# Tuning a minibinder against a DUF7684 protein

The starting design was a 63-residue minibinder, modelled against a DUF7684 domain-containing protein from Burkholderiales.

Target sequence: MGNQVDSTSEVVYLCLNPESELPQLSLGSFRAIVVIELEVSALWQNTVSDWLVSSGCLQMMAWGLGSSSWDDSVDWANISQFDHGDIPDESFVLTSWHEDQSLQEVMHFCKHFADHPFADLRSTLLLHIAHEPREEGICRLYSDA

Starting binder sequence: QRKLKVQILAGSEVVEDDETIYYIYITVTDPETGETEDYVIEFDSLEDLLYLMFDLNRFVKSQ

This is the structural model for those sequences.
């Protein structure tokens, strides 16, 4: 029963849709799995992507509807942070999209391969893009992956 | 105007004598034709994989 410090010990779930306000996050540098169960406008997608990178996201794994476009959107958000100039290694956002994998497989990838060689990712965000939250199910799936 | 879409993923496999082999999977897709080509790079070190995966991501996005 000693407390263990784990570099990826904090997992946070958040459900967003276009009517949501984007909260302030206090996660430090983090990795995110974006679970996309709702089609959204490019404008809102870009707004969420800007919010992700400005909040400290350094690795984003997209799964679901339009996952490749979410990958592109986050990539552009990272480029825009630096006015299309050089991005320092410690601020470079790794992105991937996962079309032929189950969500469990993406969560496994996150746990074992979503690590950043130039930054310490202290938290994992499970970002659910949907009208209705499924927190218990998604968090349990992540725990069991 | 043709831009190739590049996907970079990773995996691992436990092999003989409890050794682990790590893999980078690279999929290159021509978005106009939908044609893909796949490449695999093997490693015996997770650290080496993570550094190359980062460098590949940077290289691809700088194009």
């Amino acid at each position: 029963m000693g407390n263990q410090v784990d570099s990826t010990s904090e997992v946070v779930y958040l459900c967003l849709n276009p009517e949501s306000e984007l909260p302030q996050l206090s996660l430090g540098s983090f990795r995110a799995i974006v679970v996309i169960e709702l089609e959204v406008s490019a404008l809102w997608q870009n707004t969420v992507s800007d919010w992700l990178v400005s909040s400290g996201c350094l690795q984003m794994m997209a799964w679901g509807l339009g996952s490749s476009s979410w990958d592109d959107s986050v990539d552009w958000a990272n480029i825009s942070q630096f006015d299309h100039g050089d991005i320092p290694d410690e601020s470079f956002v790794l992105t991937s999209w996962h079309e032929d994998q189950s969500l469990q497989e993406v969560m496994h990838f996150c746990k074992h391969f979503a690590d950043h060689p130039f930054a310490d990712l202290r938290s994992t965000l499970l970002l659910h893009i949907a009208h209705e939250p499924r927190e218990e199910g998604i968090c349990r799936l992540y725990s069991d992956a | 105007q043709r831009k190739l879409k590049v996907q970079i993923l990773a995996g691992s496999e436990v092999v003989e004598d409890d050794e682990t082999i790590y893999y980078i999977y690279i999929t290159v897709t021509d978005p106009e034709t939908g044609e893909t080509e796949d490449y695999v790079i093997e490693f015996d070190s997770l650290e080496d994989l993570l550094y190359l995966m980062f460098d590949l991501n940077r290289f691809v996005k700088s194009q």

The binder met the target with its first strand and its helix. On the strand, Lys5 and Gln7 lay against target Trp97, and Ala10 and Ser12 against target Phe113. On the helix, Phe54 sat among target side chains including Phe92, Leu94 and Phe118, while Arg58 and Lys61 paired with target Asp89 and Asp75, respectively.

All structures and binding outcomes here are predictions, with no measurements behind them. Each step made one binder mutation in the working design, meaning the best design up to that point.

## 1. Lysine 61 to asparagine

Lys61, on the helix, touched target Phe92, formed a salt bridge with Asp75 and hydrogen-bonded to the Val93 backbone. With asparagine in place, the target was predicted to be engaged far worse than by the starting design.

Asn61 still touched target Phe92 and hydrogen-bonded to Asp75, but the salt bridge and backbone bond were gone. A short, polar side chain probably offered too little hydrocarbon beside the aromatic ring.

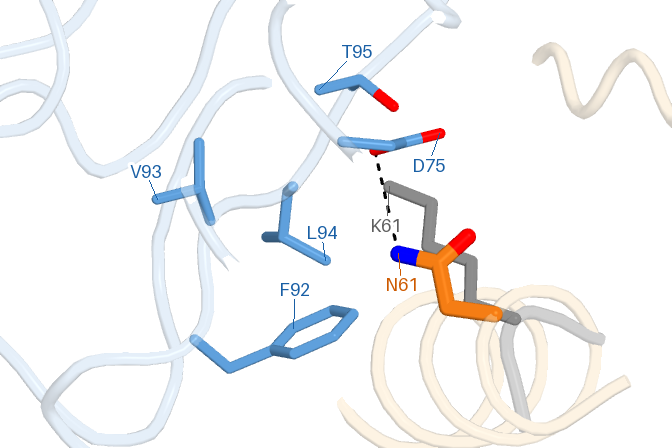
Binder lysine 61 (gray) to asparagine (orange), with target residues including Asp75, Phe92 and Val93 in blue. Only one of the repeated predictions is pictured each time, with dashes for its possible hydrogen bonds; the text goes by what most predictions agree on, which may be fewer bonds.

## 2. Lysine 5 to tyrosine

Lys5, on the first strand, rested against target Trp97. The predicted change in binding for tyrosine was a decrease.

Tyr5 kept that contact and added a hydrogen bond to Trp97, while binder Tyr22 met target Phe113. Losing a positive charge near target Asp71 and Asp72 may have outweighed these gains.

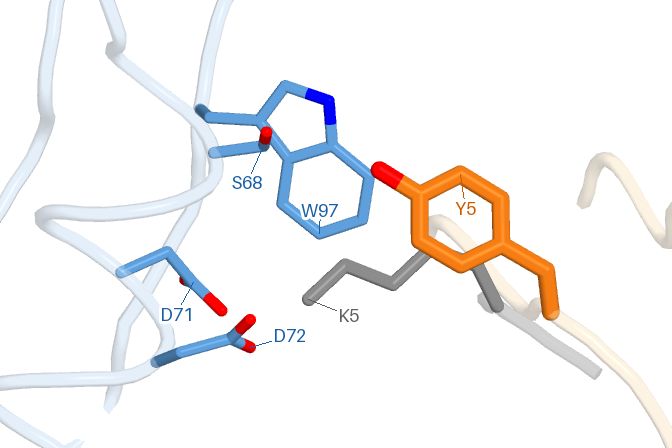
Lysine 5 to tyrosine, with target Ser68, Asp71, Asp72 and Trp97.

## 3. Threonine 29 to isoleucine

Thr29, on the second strand, had no lasting contact with the target. The computed consequence of isoleucine was that binding improved, and the mutation joined the working design.

Ile29 only grazed target Trp97, so direct contact explained little. A hydrophobic, strand-favoring residue may have steadied the binder's sheet.

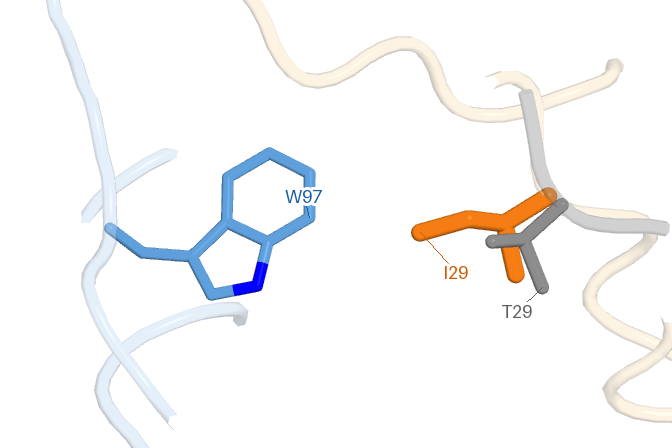
Threonine 29 to isoleucine, with target Trp97.

## 4. Alanine 10 to isoleucine

Ala10, on the first strand, set its methyl group against target Phe113. Isoleucine was, in the model, a large regression from the working design.

Ile10 reached target Phe109 as well as Phe113, and some contacts appeared elsewhere. However, binder Gln7 lost its hydrogen bond to the target Trp97 backbone, and binder Lys5 lost a salt bridge it had been making with target Asp72. The extra bulk probably displaced the strand.

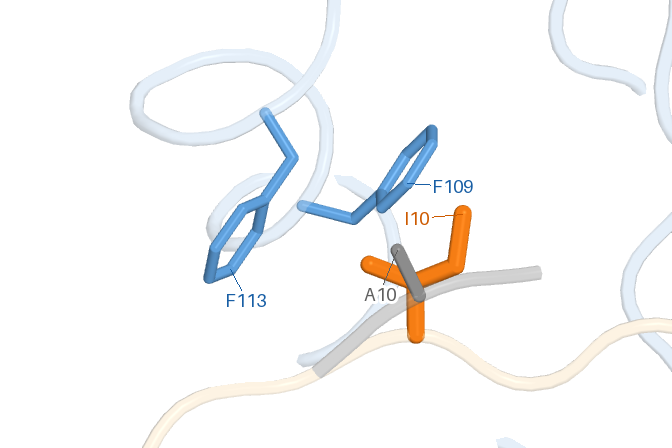
Alanine 10 to isoleucine, with target Phe109 and Phe113.

## 5. Isoleucine 29 to aspartate

Ile29 lay just within reach of target Trp97. With aspartate in place, predicted binding was far weaker than for the working design.

Asp29 made no stable target contact, although binder Ala10, Ser12 and Met53 gained some. Aspartate is charged and a poor strand former, so the result fitted the idea that this position supported the sheet.

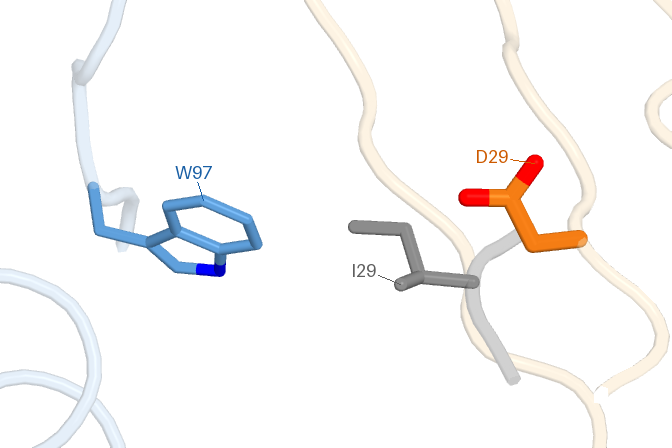
Isoleucine 29 to aspartate, with target Trp97.

## 6. Glutamine 7 to asparagine

Gln7, on the first strand, lay against target Trp97 and hydrogen-bonded to its backbone. The computed change in binding for asparagine was a large decrease.

The binder could not be placed reliably, so its new contacts were unknown. Asparagine carries the same amide on a chain one carbon shorter, and may have failed to reach the target backbone.

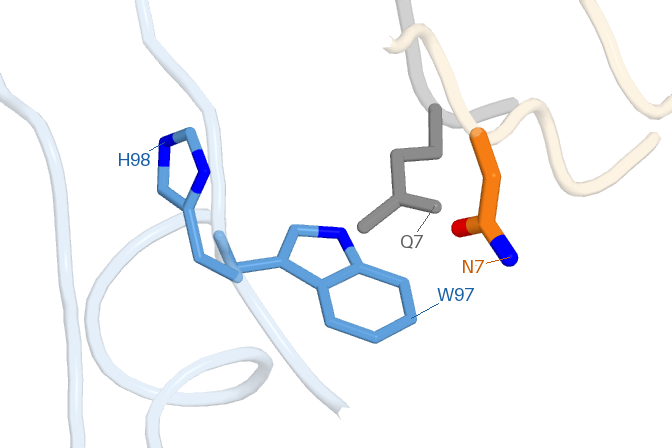
Glutamine 7 to asparagine, with target Trp97 and His98.

## 7. Tyrosine 23 to asparagine

Tyr23, on the second strand, made no consistent target contact. On mutation to asparagine, predicted binding roughly held, and the working design kept tyrosine.

Asn23 also stayed clear of the target, which probably explained why so different a side chain mattered so little.

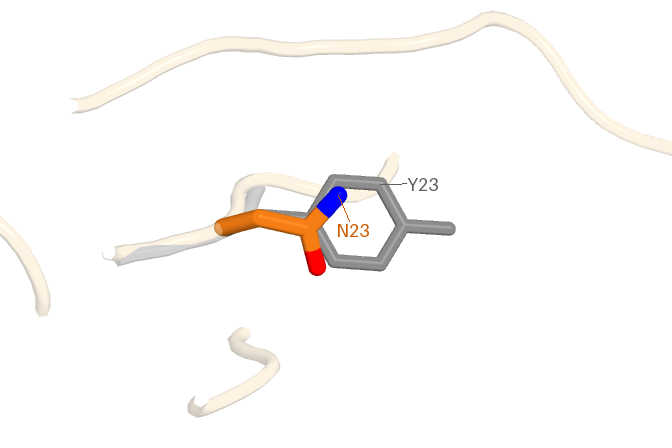
Tyrosine 23 to asparagine, with no target residue near enough to draw.

## 8. Leucine 50 to glutamine

Leu50, on the helix, leaned on target Asp115. Glutamine was a predicted regression from the working design.

Gln50 kept that contact and hydrogen-bonded to the target Phe113 backbone, and packing was added elsewhere. An amide must shed water to enter an interface, and the new bond may not have repaid that cost.

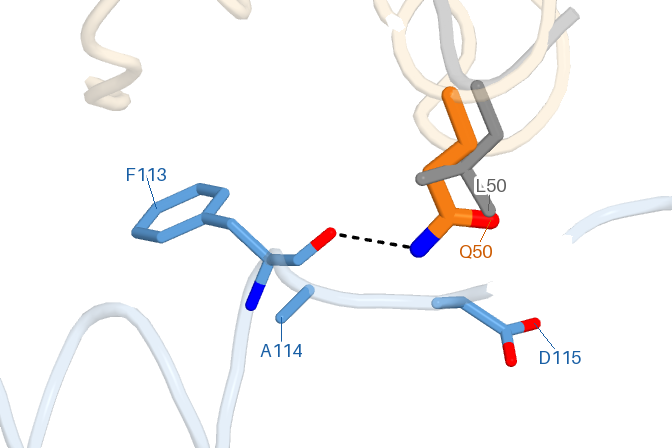
Leucine 50 to glutamine, with target Phe113, Ala114 and Asp115.

## 9. Tyrosine 22 to isoleucine

Tyr22, on the second strand, brushed target Phe113. With isoleucine there, the modelled binder engaged the target less well than the working design did.

Ile22 had no persistent target contact. The light aromatic touch may have helped, or tyrosine may have supported the binder's own fold.

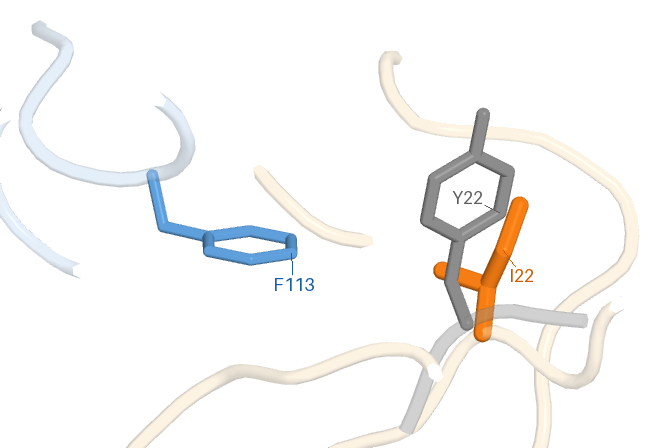
Tyrosine 22 to isoleucine, with target Phe113.

## 10. Lysine 61 to arginine

In the working design, Lys61 touched target Asp75 and Phe92 and hydrogen-bonded to Thr95. The predicted change in binding for arginine was essentially none, so lysine stayed.

Arg61 lay against target Asp75, Ile79 and Phe92, formed a salt bridge with Asp75, and hydrogen-bonded to Asn78 and the Val93 backbone. The cost of ordering and dehydrating a long, charged side chain may have cancelled the gains.

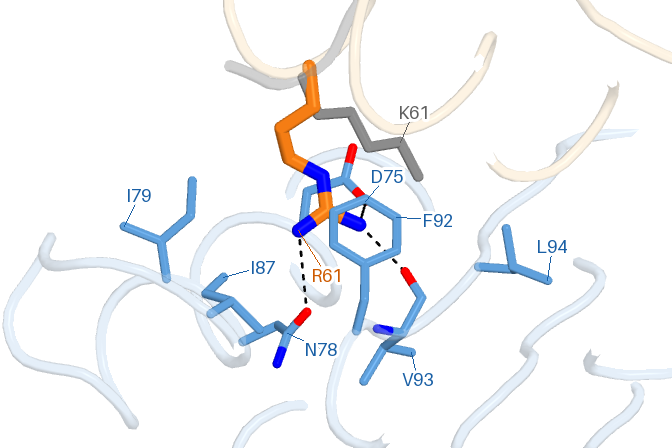
Lysine 61 to arginine, with target residues including Asp75, Asn78, Ile79, Phe92 and Val93.

## 11. Leucine 49 to tyrosine

Leu49, on the helix, sat against target Phe113. Tyrosine was computed to be a setback from the working design.

Tyr49 traded that packing for a hydrogen bond to the Phe113 backbone, and binder Leu46 lost its contact there too. Although binder Leu9 and Ala10 gained contacts, the target's ring was probably better covered by the leucines of the helix.

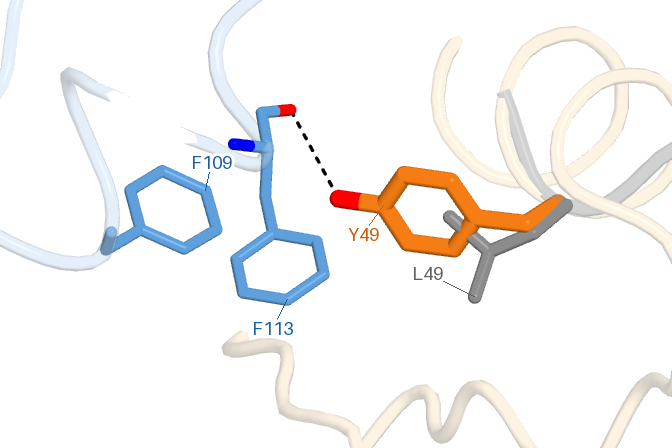
Leucine 49 to tyrosine, with target Phe109 and Phe113.

## 12. Phenylalanine 54 to methionine

Phe54, on the helix, nestled among target Asp89, Phe92, Leu94, His116, Pro117 and Phe118. With methionine in place, the target was predicted to be held less well than by the working design.

Met54 no longer reached target Asp89 or His116. Contacts appeared elsewhere, but binder Arg58 and Lys61 lost hydrogen bonds to target Ile87 and Thr95. A flexible chain probably filled this hollow less fully than a flat ring.

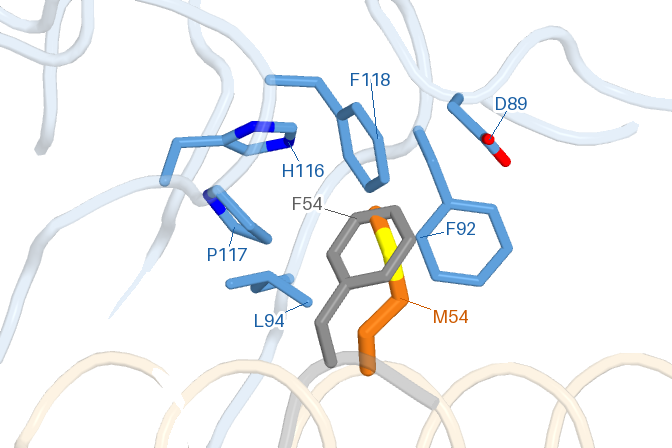
Phenylalanine 54 to methionine, with target Asp89, Phe92, Leu94, His116, Pro117 and Phe118.

## 13. Phenylalanine 54 to leucine

Phe54 spanned the same hollow, from target Phe92 to Phe118. The modelled change in binding for leucine was a large decrease.

Leu54 retained only target Leu94, Pro117 and Phe118, giving up even the Phe92 contact that methionine had kept. Hydrophobicity alone appeared insufficient here, since the shorter replacement fared worse.

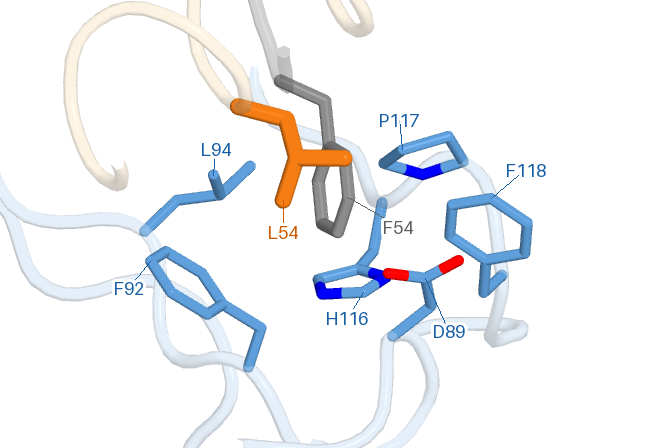
Phenylalanine 54 to leucine, with target Asp89, Phe92, Leu94, His116, Pro117 and Phe118.

## 14. Lysine 61 to leucine

Lys61 still lay along target Asp75 and Phe92, with a hydrogen bond to Thr95. The predicted consequence of leucine was that binding improved, and it was carried forward alongside Ile29.

Leu61 gave up the hydrogen bond and fitted against target Asp75, Ile79 and Phe92. Despite the nearby aspartate, this patch seemed to reward nonpolar surface. Lysine and arginine supplied some through their stems, whereas asparagine, close to leucine in shape but polar, supplied little.

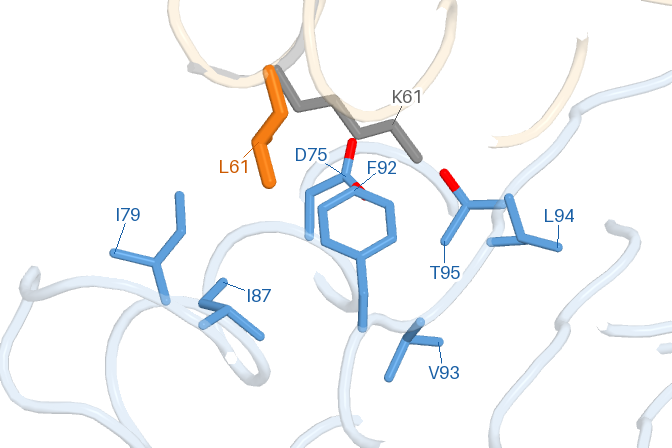
Lysine 61 to leucine, with target residues including Asp75, Ile79, Phe92 and Thr95.

## 15. Valine 6 to serine

Val6, on the first strand, made only glancing contact with target Trp97. Serine was a predicted regression from the new working design.

Ser6 touched it just as lightly, so the contacts did not explain the result. Valine's preference for strands may have helped hold the binder's shape.

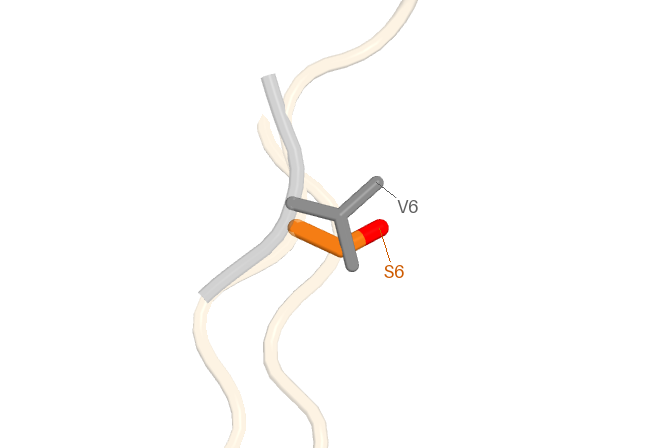
Valine 6 to serine, with no target residue near enough to draw.

## 16. Alanine 10 to valine

Ala10 remained against target Phe113. With valine in place, computed binding was weaker than for the working design.

Val10 added target Phe109, and binder Met53 and Asn57 gained contacts, but binder Leu49 came away from target Phe113. As with isoleucine, a branched side chain probably crowded the site, with the smaller one costing less.

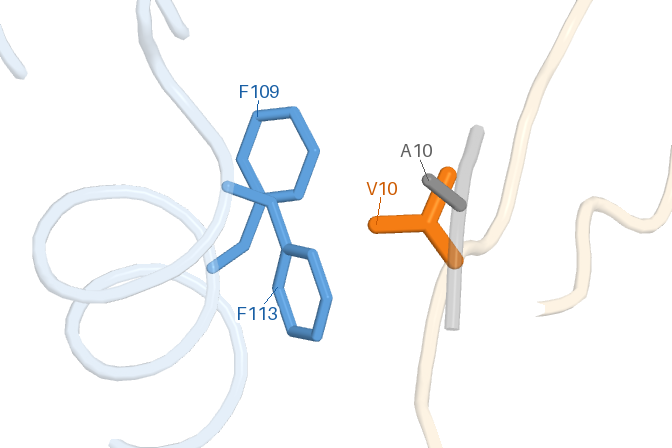
Alanine 10 to valine, with target Phe109 and Phe113.

## 17. Leucine 9 to arginine

Leu9, on the first strand, skimmed target Ser96, Trp97, His98, Gln101 and Phe109. The expected change in binding for arginine was a decrease.

Arg9 settled against target Gln101 alone, while binder Met53 and Asn57 again gained contacts. Leucine may have loosely filled a space that suited a charged group poorly.

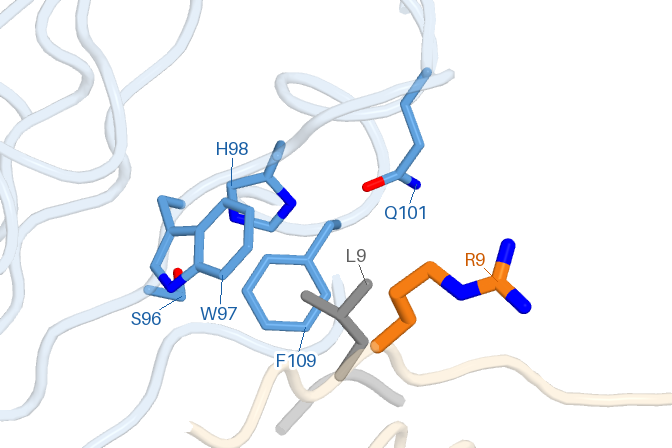
Leucine 9 to arginine, with target Ser96, Trp97, His98, Gln101 and Phe109.

## 18. Asparagine 57 to tyrosine

Asn57, on the helix, rested on target Phe92 and Leu94. On mutation to tyrosine, predicted binding worsened relative to the working design.

Tyr57 touched the same residues, leaving the cause unclear. Its ring may have been too large for the space.

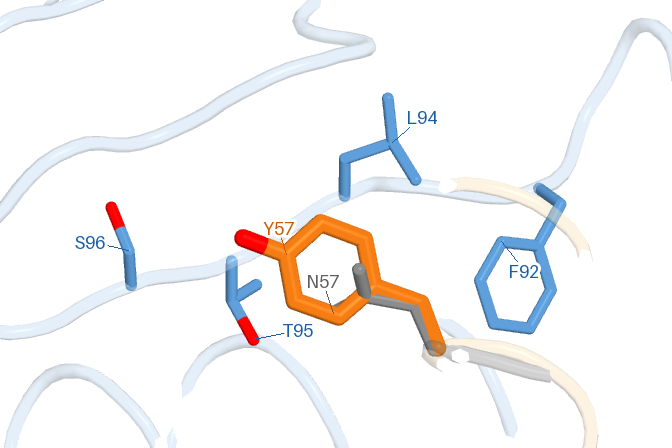
Asparagine 57 to tyrosine, with target Phe92, Leu94, Thr95 and Ser96.

## The final design and what the target wanted

The best design came from step 14 and combined threonine 29 to isoleucine with lysine 61 to leucine. It was predicted to bind better than the start, and its interface was modelled with confidence.

Final binder sequence: QRKLKVQILAGSEVVEDDETIYYIYITVIDPETGETEDYVIEFDSLEDLLYLMFDLNRFVLSQ

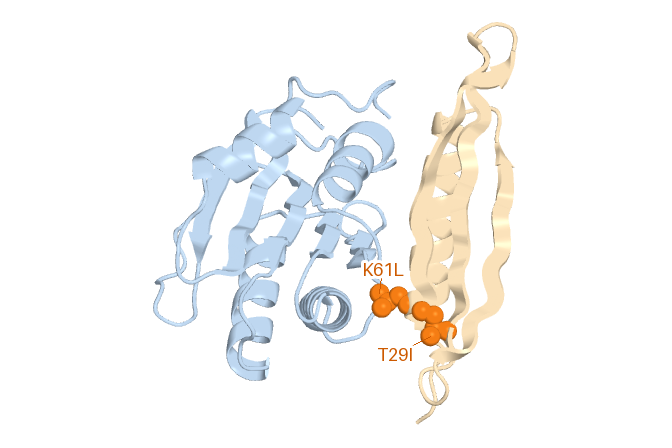
The final complex, with the target pale blue, the binder pale orange and the mutated side chains, Ile29 and Leu61, as orange spheres.

On the binder's helix, the predictions favored a phenylalanine ring at position 54, between target Phe92 and Phe118, and a nonpolar leucine at 61, beside target Ile79 and Phe92. They also preferred leucines at 49 and 50, against target Phe113 and Asp115, and asparagine over tyrosine at 57. Binder Arg58 paired with target Asp86 and Asp89, though it was never varied.

On the strands, they favored lysine at 5 near target Asp71 and Asp72, glutamine at 7 to reach the target Trp97 backbone, and a small alanine at 10 against target Phe113. Binder Val6, Leu9, Tyr22 and Ile29 were preferred despite their light contacts.

The changes to avoid, by these predictions, were shortening the side chains at 7 or 54, adding bulk at 10, and placing more polar residues at 6, 9, 29, 49, 50 or 61. An extra hydrogen bond was no assurance of better predicted binding, and both retained mutations replaced a polar or charged side chain with a hydrophobic one.